The starting design is a nanobody (VHH) of 119 residues that sits against the large ribosomal subunit protein uL24 from Bacillota, or possibly one domain of it. All structures and binding effects described here come from computation, with no experimental measurement behind them. Residues are numbered sequentially along each chain, not by an antibody scheme.

Target sequence: MKIKRDDTVIVISGDDKGTKGKVIATSPEENKVIVSGVHVVNKHTKARKEGDQAGIIKVEGAIYADKVLLYCDNCKKGVRTAYSIENGKKTRVCAKCRKKI

Starting design: QVQLAETGGGLVQPGGARTLSCAASESIDSFATMGWYRQAPGKPRELVAEISRYGTIKYGDSLKGRFTISRDNAANTVNLQMNNLAPEDTALYYCNADYRSPEEEIFYWGQGTQVTVSS

Co-folded model of the target and the binder:
Amino acid sequence: MKIKRDDTVIVISGDDKGTKGKVIATSPEENKVIVSGVHVVNKHTKARKEGDQAGIIKVEGAIYADKVLLYCDNCKKGVRTAYSIENGKKTRVCAKCRKKI
Amino acid sequence: QVQLAETGGGLVQPGGARTLSCAASESIDSFATMGWYRQAPGKPRELVAEISRYGTIKYGDSLKGRFTISRDNAANTVNLQMNNLAPEDTALYYCNADYRSPEEEIFYWGQGTQVTVSS
């Protein structure tokens, strides 16, 4: 999985298409990510004891990693990733502008 | 491991000319494109020129007509002819090669050769 925690991504398909957000969690085994502000759903909480009020909280659901691209601040869009090799060092870069992402 | 070696840098007078050469450790036909970038102090690295394995050429926006890129398959080099050099052309010039496969794209960079145009 190319996408890492703390990466900025943009959703390229589905209901949240066009939404930019920070990756808050990844699951390489499932090829899924959780992106801040993406796939936000309501989750009902149960009352823990008599007299407590049940509540509704908002949480981000996981989406497949192939529904996002890394966002390049220089290009202002989702981009393909590439690698630069310079002085033996391999660095993840934007395929369009070749800057580090 | 691909290696790119730049030659031809140095000090040049305003209005002068220089040819930079980039030798690759494998056939230059292995790359989708090869080209030249430059970086002046305090500025981002910018495209100077690139040429595809089929001869398609792209020049950087600010370099109209003064620079010519070419391939020399017999020498296994990509060359940059620079004419009418000015102090603003002073920079570290990097060779770059774009290797593409179905799985990934890799940009290889040389160590750079300095071109300094005296004021």

The binder's CDR3 runs alongside a target strand, with E105, F107 and the framework residue W109 forming backbone hydrogen bonds to target Y83 and I85. The F107 side chain rests on target A82, V93, A95 and R98, while I106 and Y108 lie against target I85. Target R98 forms a salt bridge with binder E50 and hydrogen bonds with Y37 and N96. Further salt bridges join binder R45 to target E86 and binder E105 to target R80.

Each variant is made from, and compared with, the best design so far, called the template.

## Variant 1: E104R and F107Y

One would expect the E104R/F107Y variant to bind much more weakly than the template. In CDR3, E104 only grazes target Y83 and K90, whereas F107 lies at the centre of the interface. The variant has no reliable pose from which to read new contacts. A hydroxyl may be poorly accommodated among target A82, V93 and A95, but the charge reversal at 104 could also contribute.

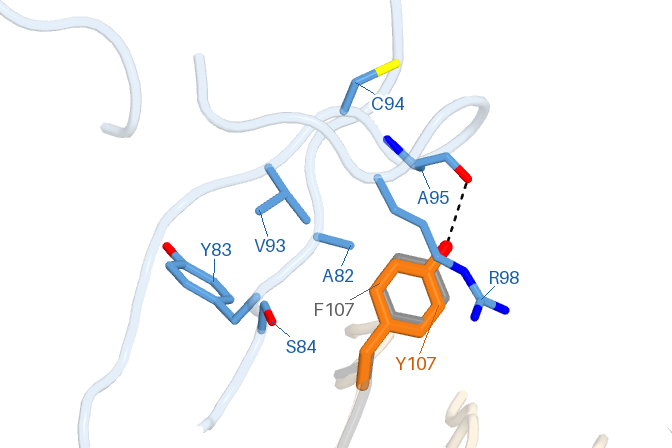
F107Y beside target A82, V93, A95 and R98, with the old side chain gray, the new one orange and target residues blue. The close-ups each come from a single predicted structure, whose polar contacts are dashed; the description keeps to bonds found in a majority of the models.

## Variant 2: D98R and F107L

D98R with F107L probably impairs binding, according to the prediction. Binder D98, in CDR3, lightly touches target R98, so an arginine here could bring two positive charges together. Leucine keeps position 107 nonpolar but gives up the broad, flat ring. Either could be responsible, and the complex is too uncertain to inspect.

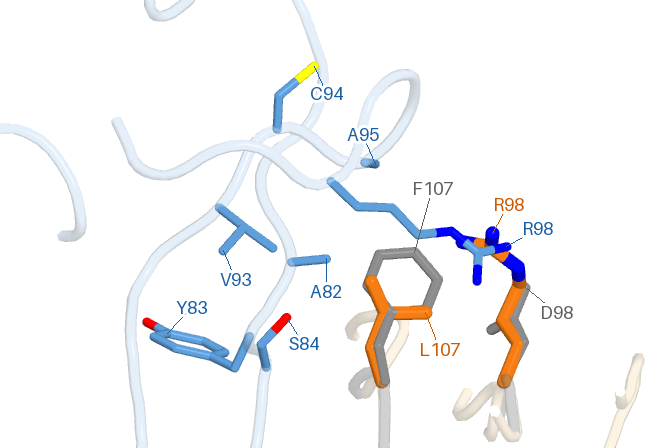
F107L and D98R, laid onto the template's pose, with target A82, V93, A95 and R98.

## Variant 3: E50H and D98E

It would seem that E50H with D98E leaves predicted affinity lower. E50, in CDR2, forms a salt bridge with target R98 that a mostly neutral histidine is unlikely to replace. D98E keeps its charge but lengthens the side chain near the same arginine. No dependable pose emerges, so disturbed charge pairing is only an inference.

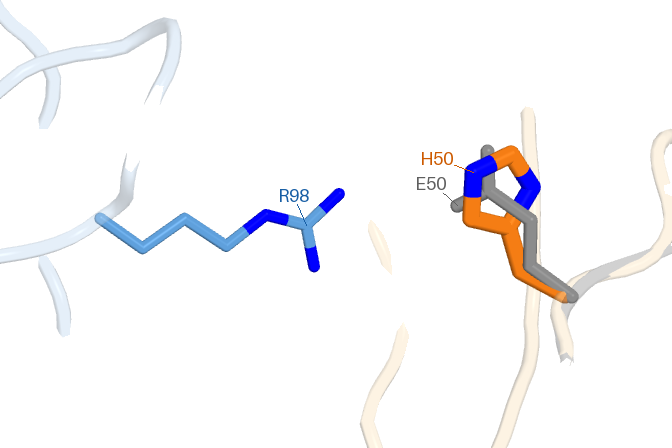
E50H, laid onto the template's pose, with target R98.

## Variant 4: N96L

The N96L variant would be expected to bind about as tightly as the template. At the base of CDR3, asparagine hydrogen-bonds to target R98, which leucine merely brushes. Binder Y37 also stops packing on that arginine, and W109 loses its hydrogen bond to target S84. These contacts appear dispensable here, but nothing is gained and the template stays.

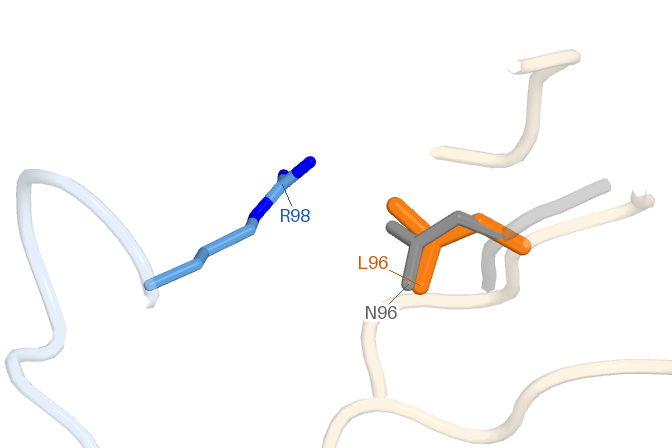
N96L beside target R98.

## Variant 5: Y99L and I106V

Y99L with I106V probably makes little difference to modelled binding. Position 99 in CDR3 has no persistent target contact with either side chain. Valine at 106 lies against target I85 as isoleucine does, suggesting that a smaller branched group suffices. Neither substitution is kept.

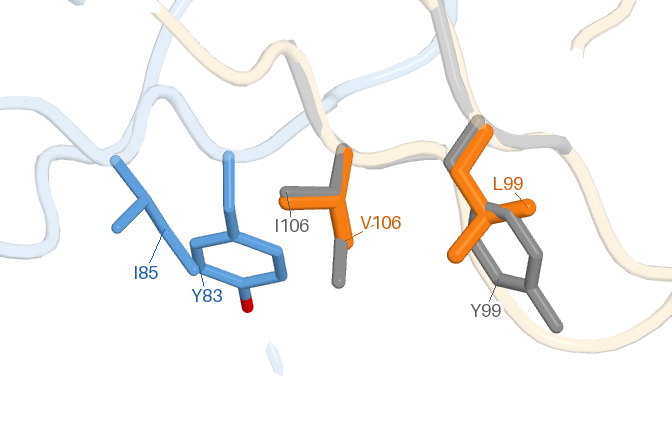
I106V and Y99L, with target Y83 and I85.

## Variant 6: D98S and F107R

D98S with F107R appears to leave computed affinity far lower. Serine removes a negative charge near target R98, and arginine puts a positive one where the phenyl ring meets that residue and its nonpolar neighbours. Both plausibly work against this site, although the variant cannot be placed with confidence.

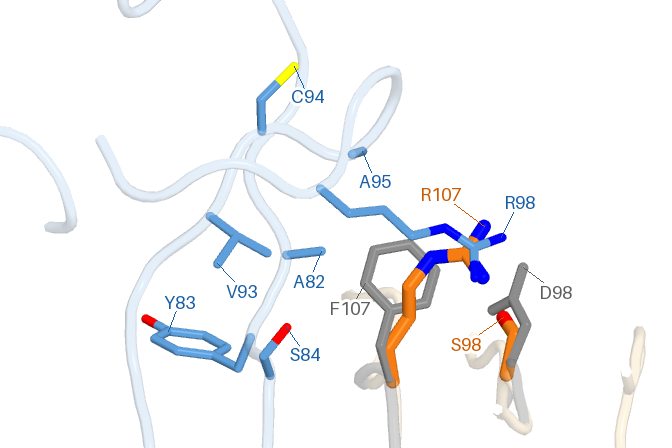
F107R and D98S, laid onto the template's pose, with target A82, V93, A95 and R98.

## Variant 7: E105F

One would expect the E105F variant to bind more tightly than the template. The CDR3 glutamate forms a salt bridge with target R80 and rests on A82. Phenylalanine instead packs against target R80, A82 and A95, keeping the backbone hydrogen bond to Y83. Covering this nonpolar surface seems to outweigh losing both that salt bridge and the one between binder E50 and target R98. This variant becomes the template.

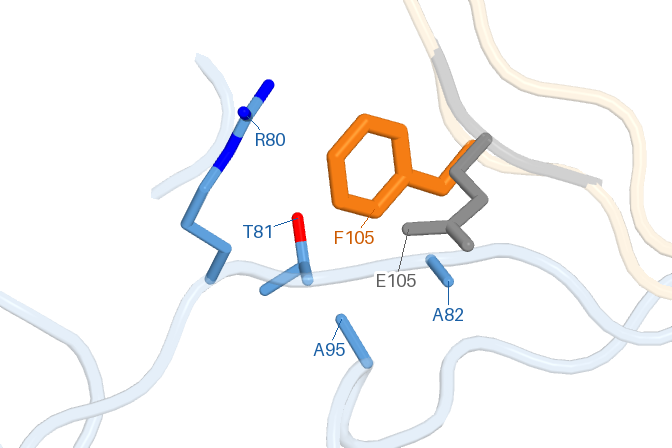
E105F beside target R80, T81, A82 and A95.

## Variant 8: P102Y and F107Y

P102Y with F107Y is predicted to impair binding severely. P102 makes only glancing contact with target R80, but its ring may help shape CDR3. Tyrosine at 107 again adds a hydroxyl to a largely nonpolar site, and again no reliable pose results. Suspicion falls on F107Y, shared with variant 1, though neither variant tests it alone.

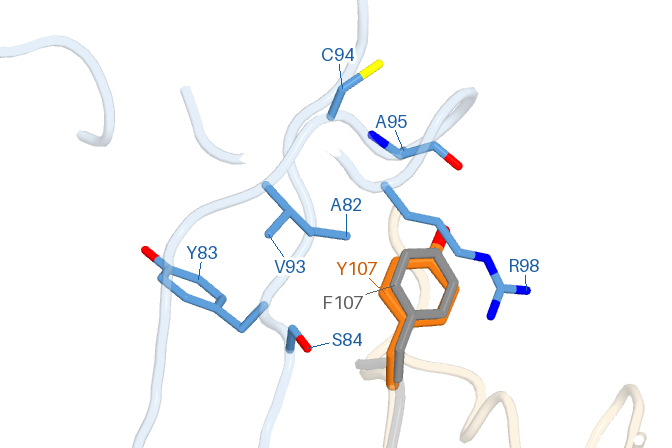
F107Y, laid onto the template's pose, with target A82, V93, A95 and R98.

## Variant 9: S30K and F105E

It would seem that S30K with F105E leaves predicted affinity much lower. Position 30 in CDR1 has no lasting target contact before or after. The returning glutamate restores the salt bridge to target R80 but gives up the packing on R80 and A95. Since this reverses the gain of variant 7, F105E is the likelier cause.

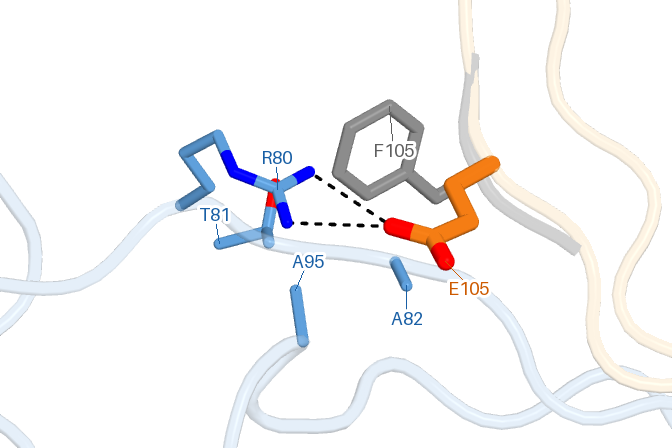
F105E beside target R80, T81, A82 and A95.

## Variant 10: N96D and Y108M

The N96D/Y108M variant would be expected to bind far more weakly than the template. Aspartate turns the hydrogen bond with target R98 into a salt bridge, while methionine scarcely reaches target I85, on which the CDR3 tyrosine rests. The cost may lie in lost packing or in stripping water from another charged group. In either case, the added salt bridge is not enough to compensate.

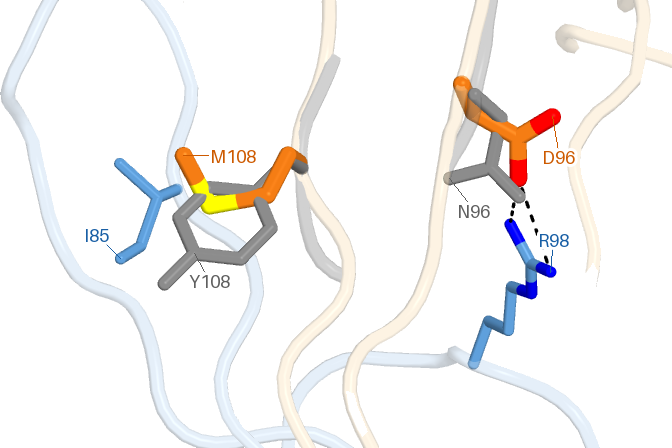
N96D and Y108M, with target I85 and R98.

## Variant 11: R53K and N96L

R53K with N96L probably improves binding, as modelled. Position 53 in CDR2 makes no regular target contact with either residue, and leucine at 96 again trades a hydrogen bond for a light touch on target R98. Binder E50 regains its salt bridge to that arginine, while Y37 stops packing on it. The recovered bridge may help, but N96L alone was neutral on the starting design, so neither substitution can be credited individually. Both enter the template.

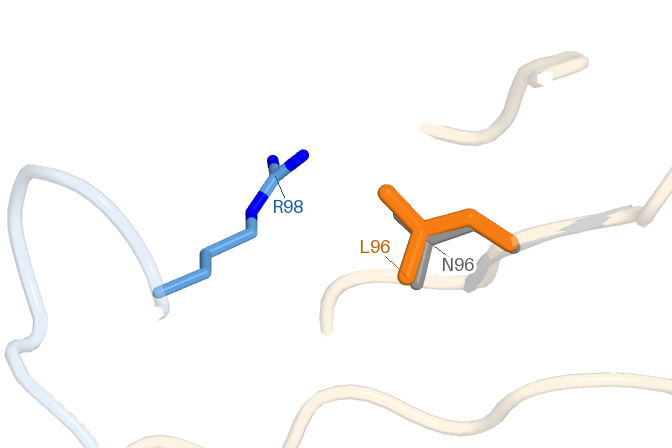
N96L beside target R98.

## Variant 12: F107W

F107W appears to leave computed affinity far lower. Tryptophan touches the same target residues as phenylalanine and keeps the backbone hydrogen bonds to Y83 and I85. However, binder E50 and D98 both lose salt bridges to target R98, and P102 loses a backbone hydrogen bond to target R80. The larger ring may displace its surroundings, suggesting a site closely fitted to phenylalanine.

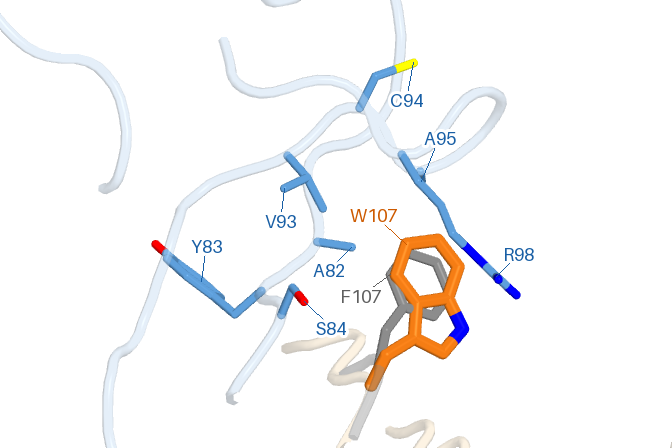
F107W beside target A82, V93, A95 and R98.

## Variant 13: I57K and I106V

One would expect the I57K/I106V variant to bind about as tightly as the template. Position 57 in CDR2 forms no stable target contact with either side chain. Valine at 106 preserves the packing on target I85, as in variant 5. The template is unchanged.

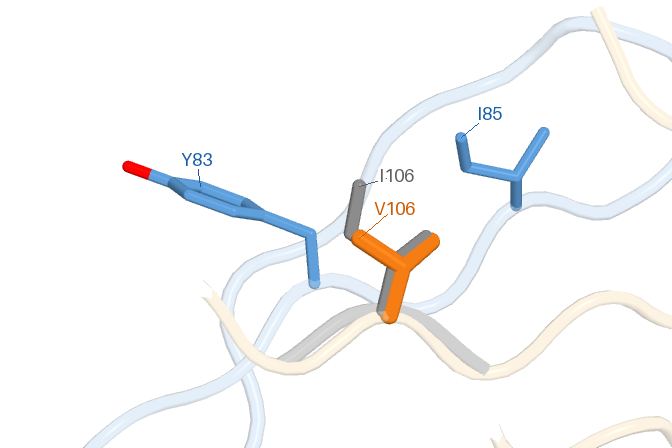
I106V beside target Y83 and I85.

## Variant 14: S30K

S30K probably has no appreciable effect on predicted binding. Neither serine nor lysine engages the target from this CDR1 position, and the substitution is not kept. Although the template has since changed, this supports F105E as the source of the loss in variant 9.

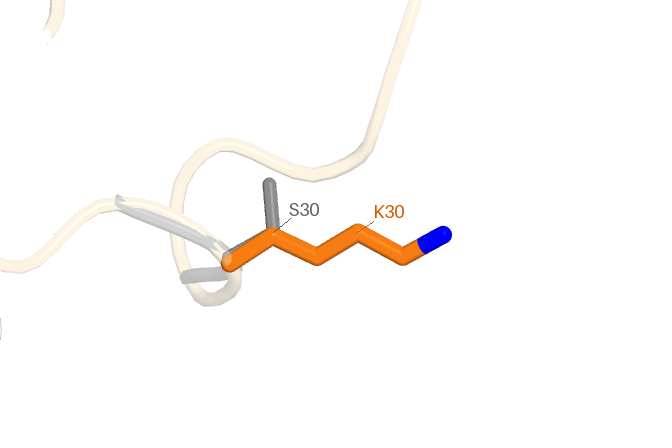
S30K, with no target residue close enough to be drawn.

## Variant 15: E103I and F107S

It would seem that E103I with F107S leaves modelled affinity much lower. E103 in CDR3 skims target K2 and R80, and isoleucine removes a charge that complements them. Serine is too small and polar to cover the surface that F107 occupies. The missing ring is a plausible cause, but the pose is uncertain and the two effects cannot be separated.

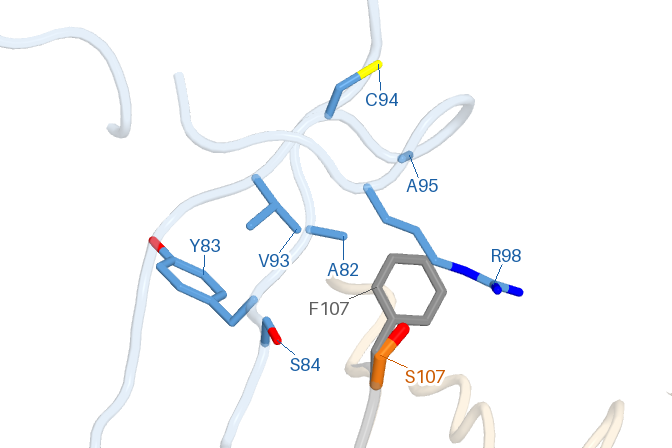
F107S, laid onto the template's pose, with target A82, V93, A95 and R98.

## Variant 16: T56R and F105V

The T56R/F105V variant would be expected to bind more tightly than the template. Position 56 in CDR2 has no sustained target contact before or after. Valine at 105 gives up packing on target R80 but keeps A82, A95 and the backbone hydrogen bond to Y83. Binder R100 gains a hydrogen bond to the backbone of target A95. A compact, strand-favoring side chain may suit position 105, though a contribution from T56R cannot be excluded. Both are carried forward.

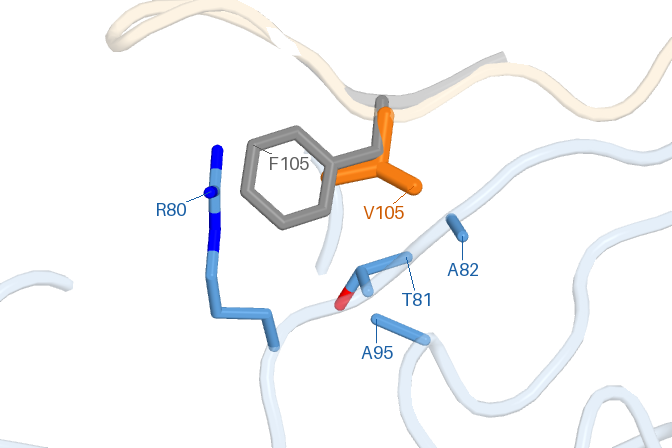
F105V beside target R80, T81, A82 and A95.

## The final design

Variant 16 is the best design overall, carrying R53K, T56R, N96L and E105V relative to the start. It is predicted to bind far better than the starting design, and its interface is modelled with moderate confidence.

Final design: QVQLAETGGGLVQPGGARTLSCAASESIDSFATMGWYRQAPGKPRELVAEISKYGRIKYGDSLKGRFTISRDNAANTVNLQMNNLAPEDTALYYCLADYRSPEEVIFYWGQGTQVTVSS

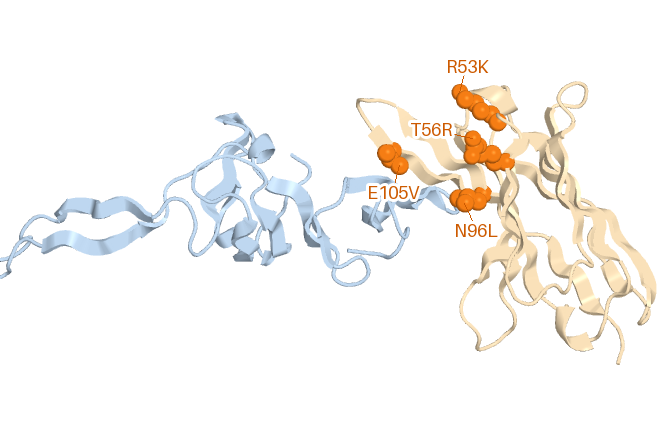
The final complex, with the target pale blue, the binder pale orange and side chains that differ from the start as orange spheres.

## What the target wants from a binder

The predictions favor a binder that pairs its backbone with target Y83 and I85 through positions 105, 107 and 109, and covers the adjoining nonpolar surface. Phenylalanine is preferred at 107, against target A82, V93, A95 and R98. Every variant replacing it fares worse, although only tryptophan is tested alone. Position 105 favors a nonpolar side chain, phenylalanine or valine, over glutamate, despite the nearby target R80. Against target I85, either isoleucine or valine serves at 106, and tyrosine is the safer choice at 108.

Around target R98, the favored arrangement has binder E50 and D98 forming salt bridges, Y37 supplying a hydrogen bond and L96 packing alongside. Binder R45 pairs with target E86. The predictions argue against changing the size or polarity of F107 or returning glutamate to 105. More tentatively, since the evidence comes from paired substitutions, they discourage removing the acidic groups near target R98 or adding another at 96.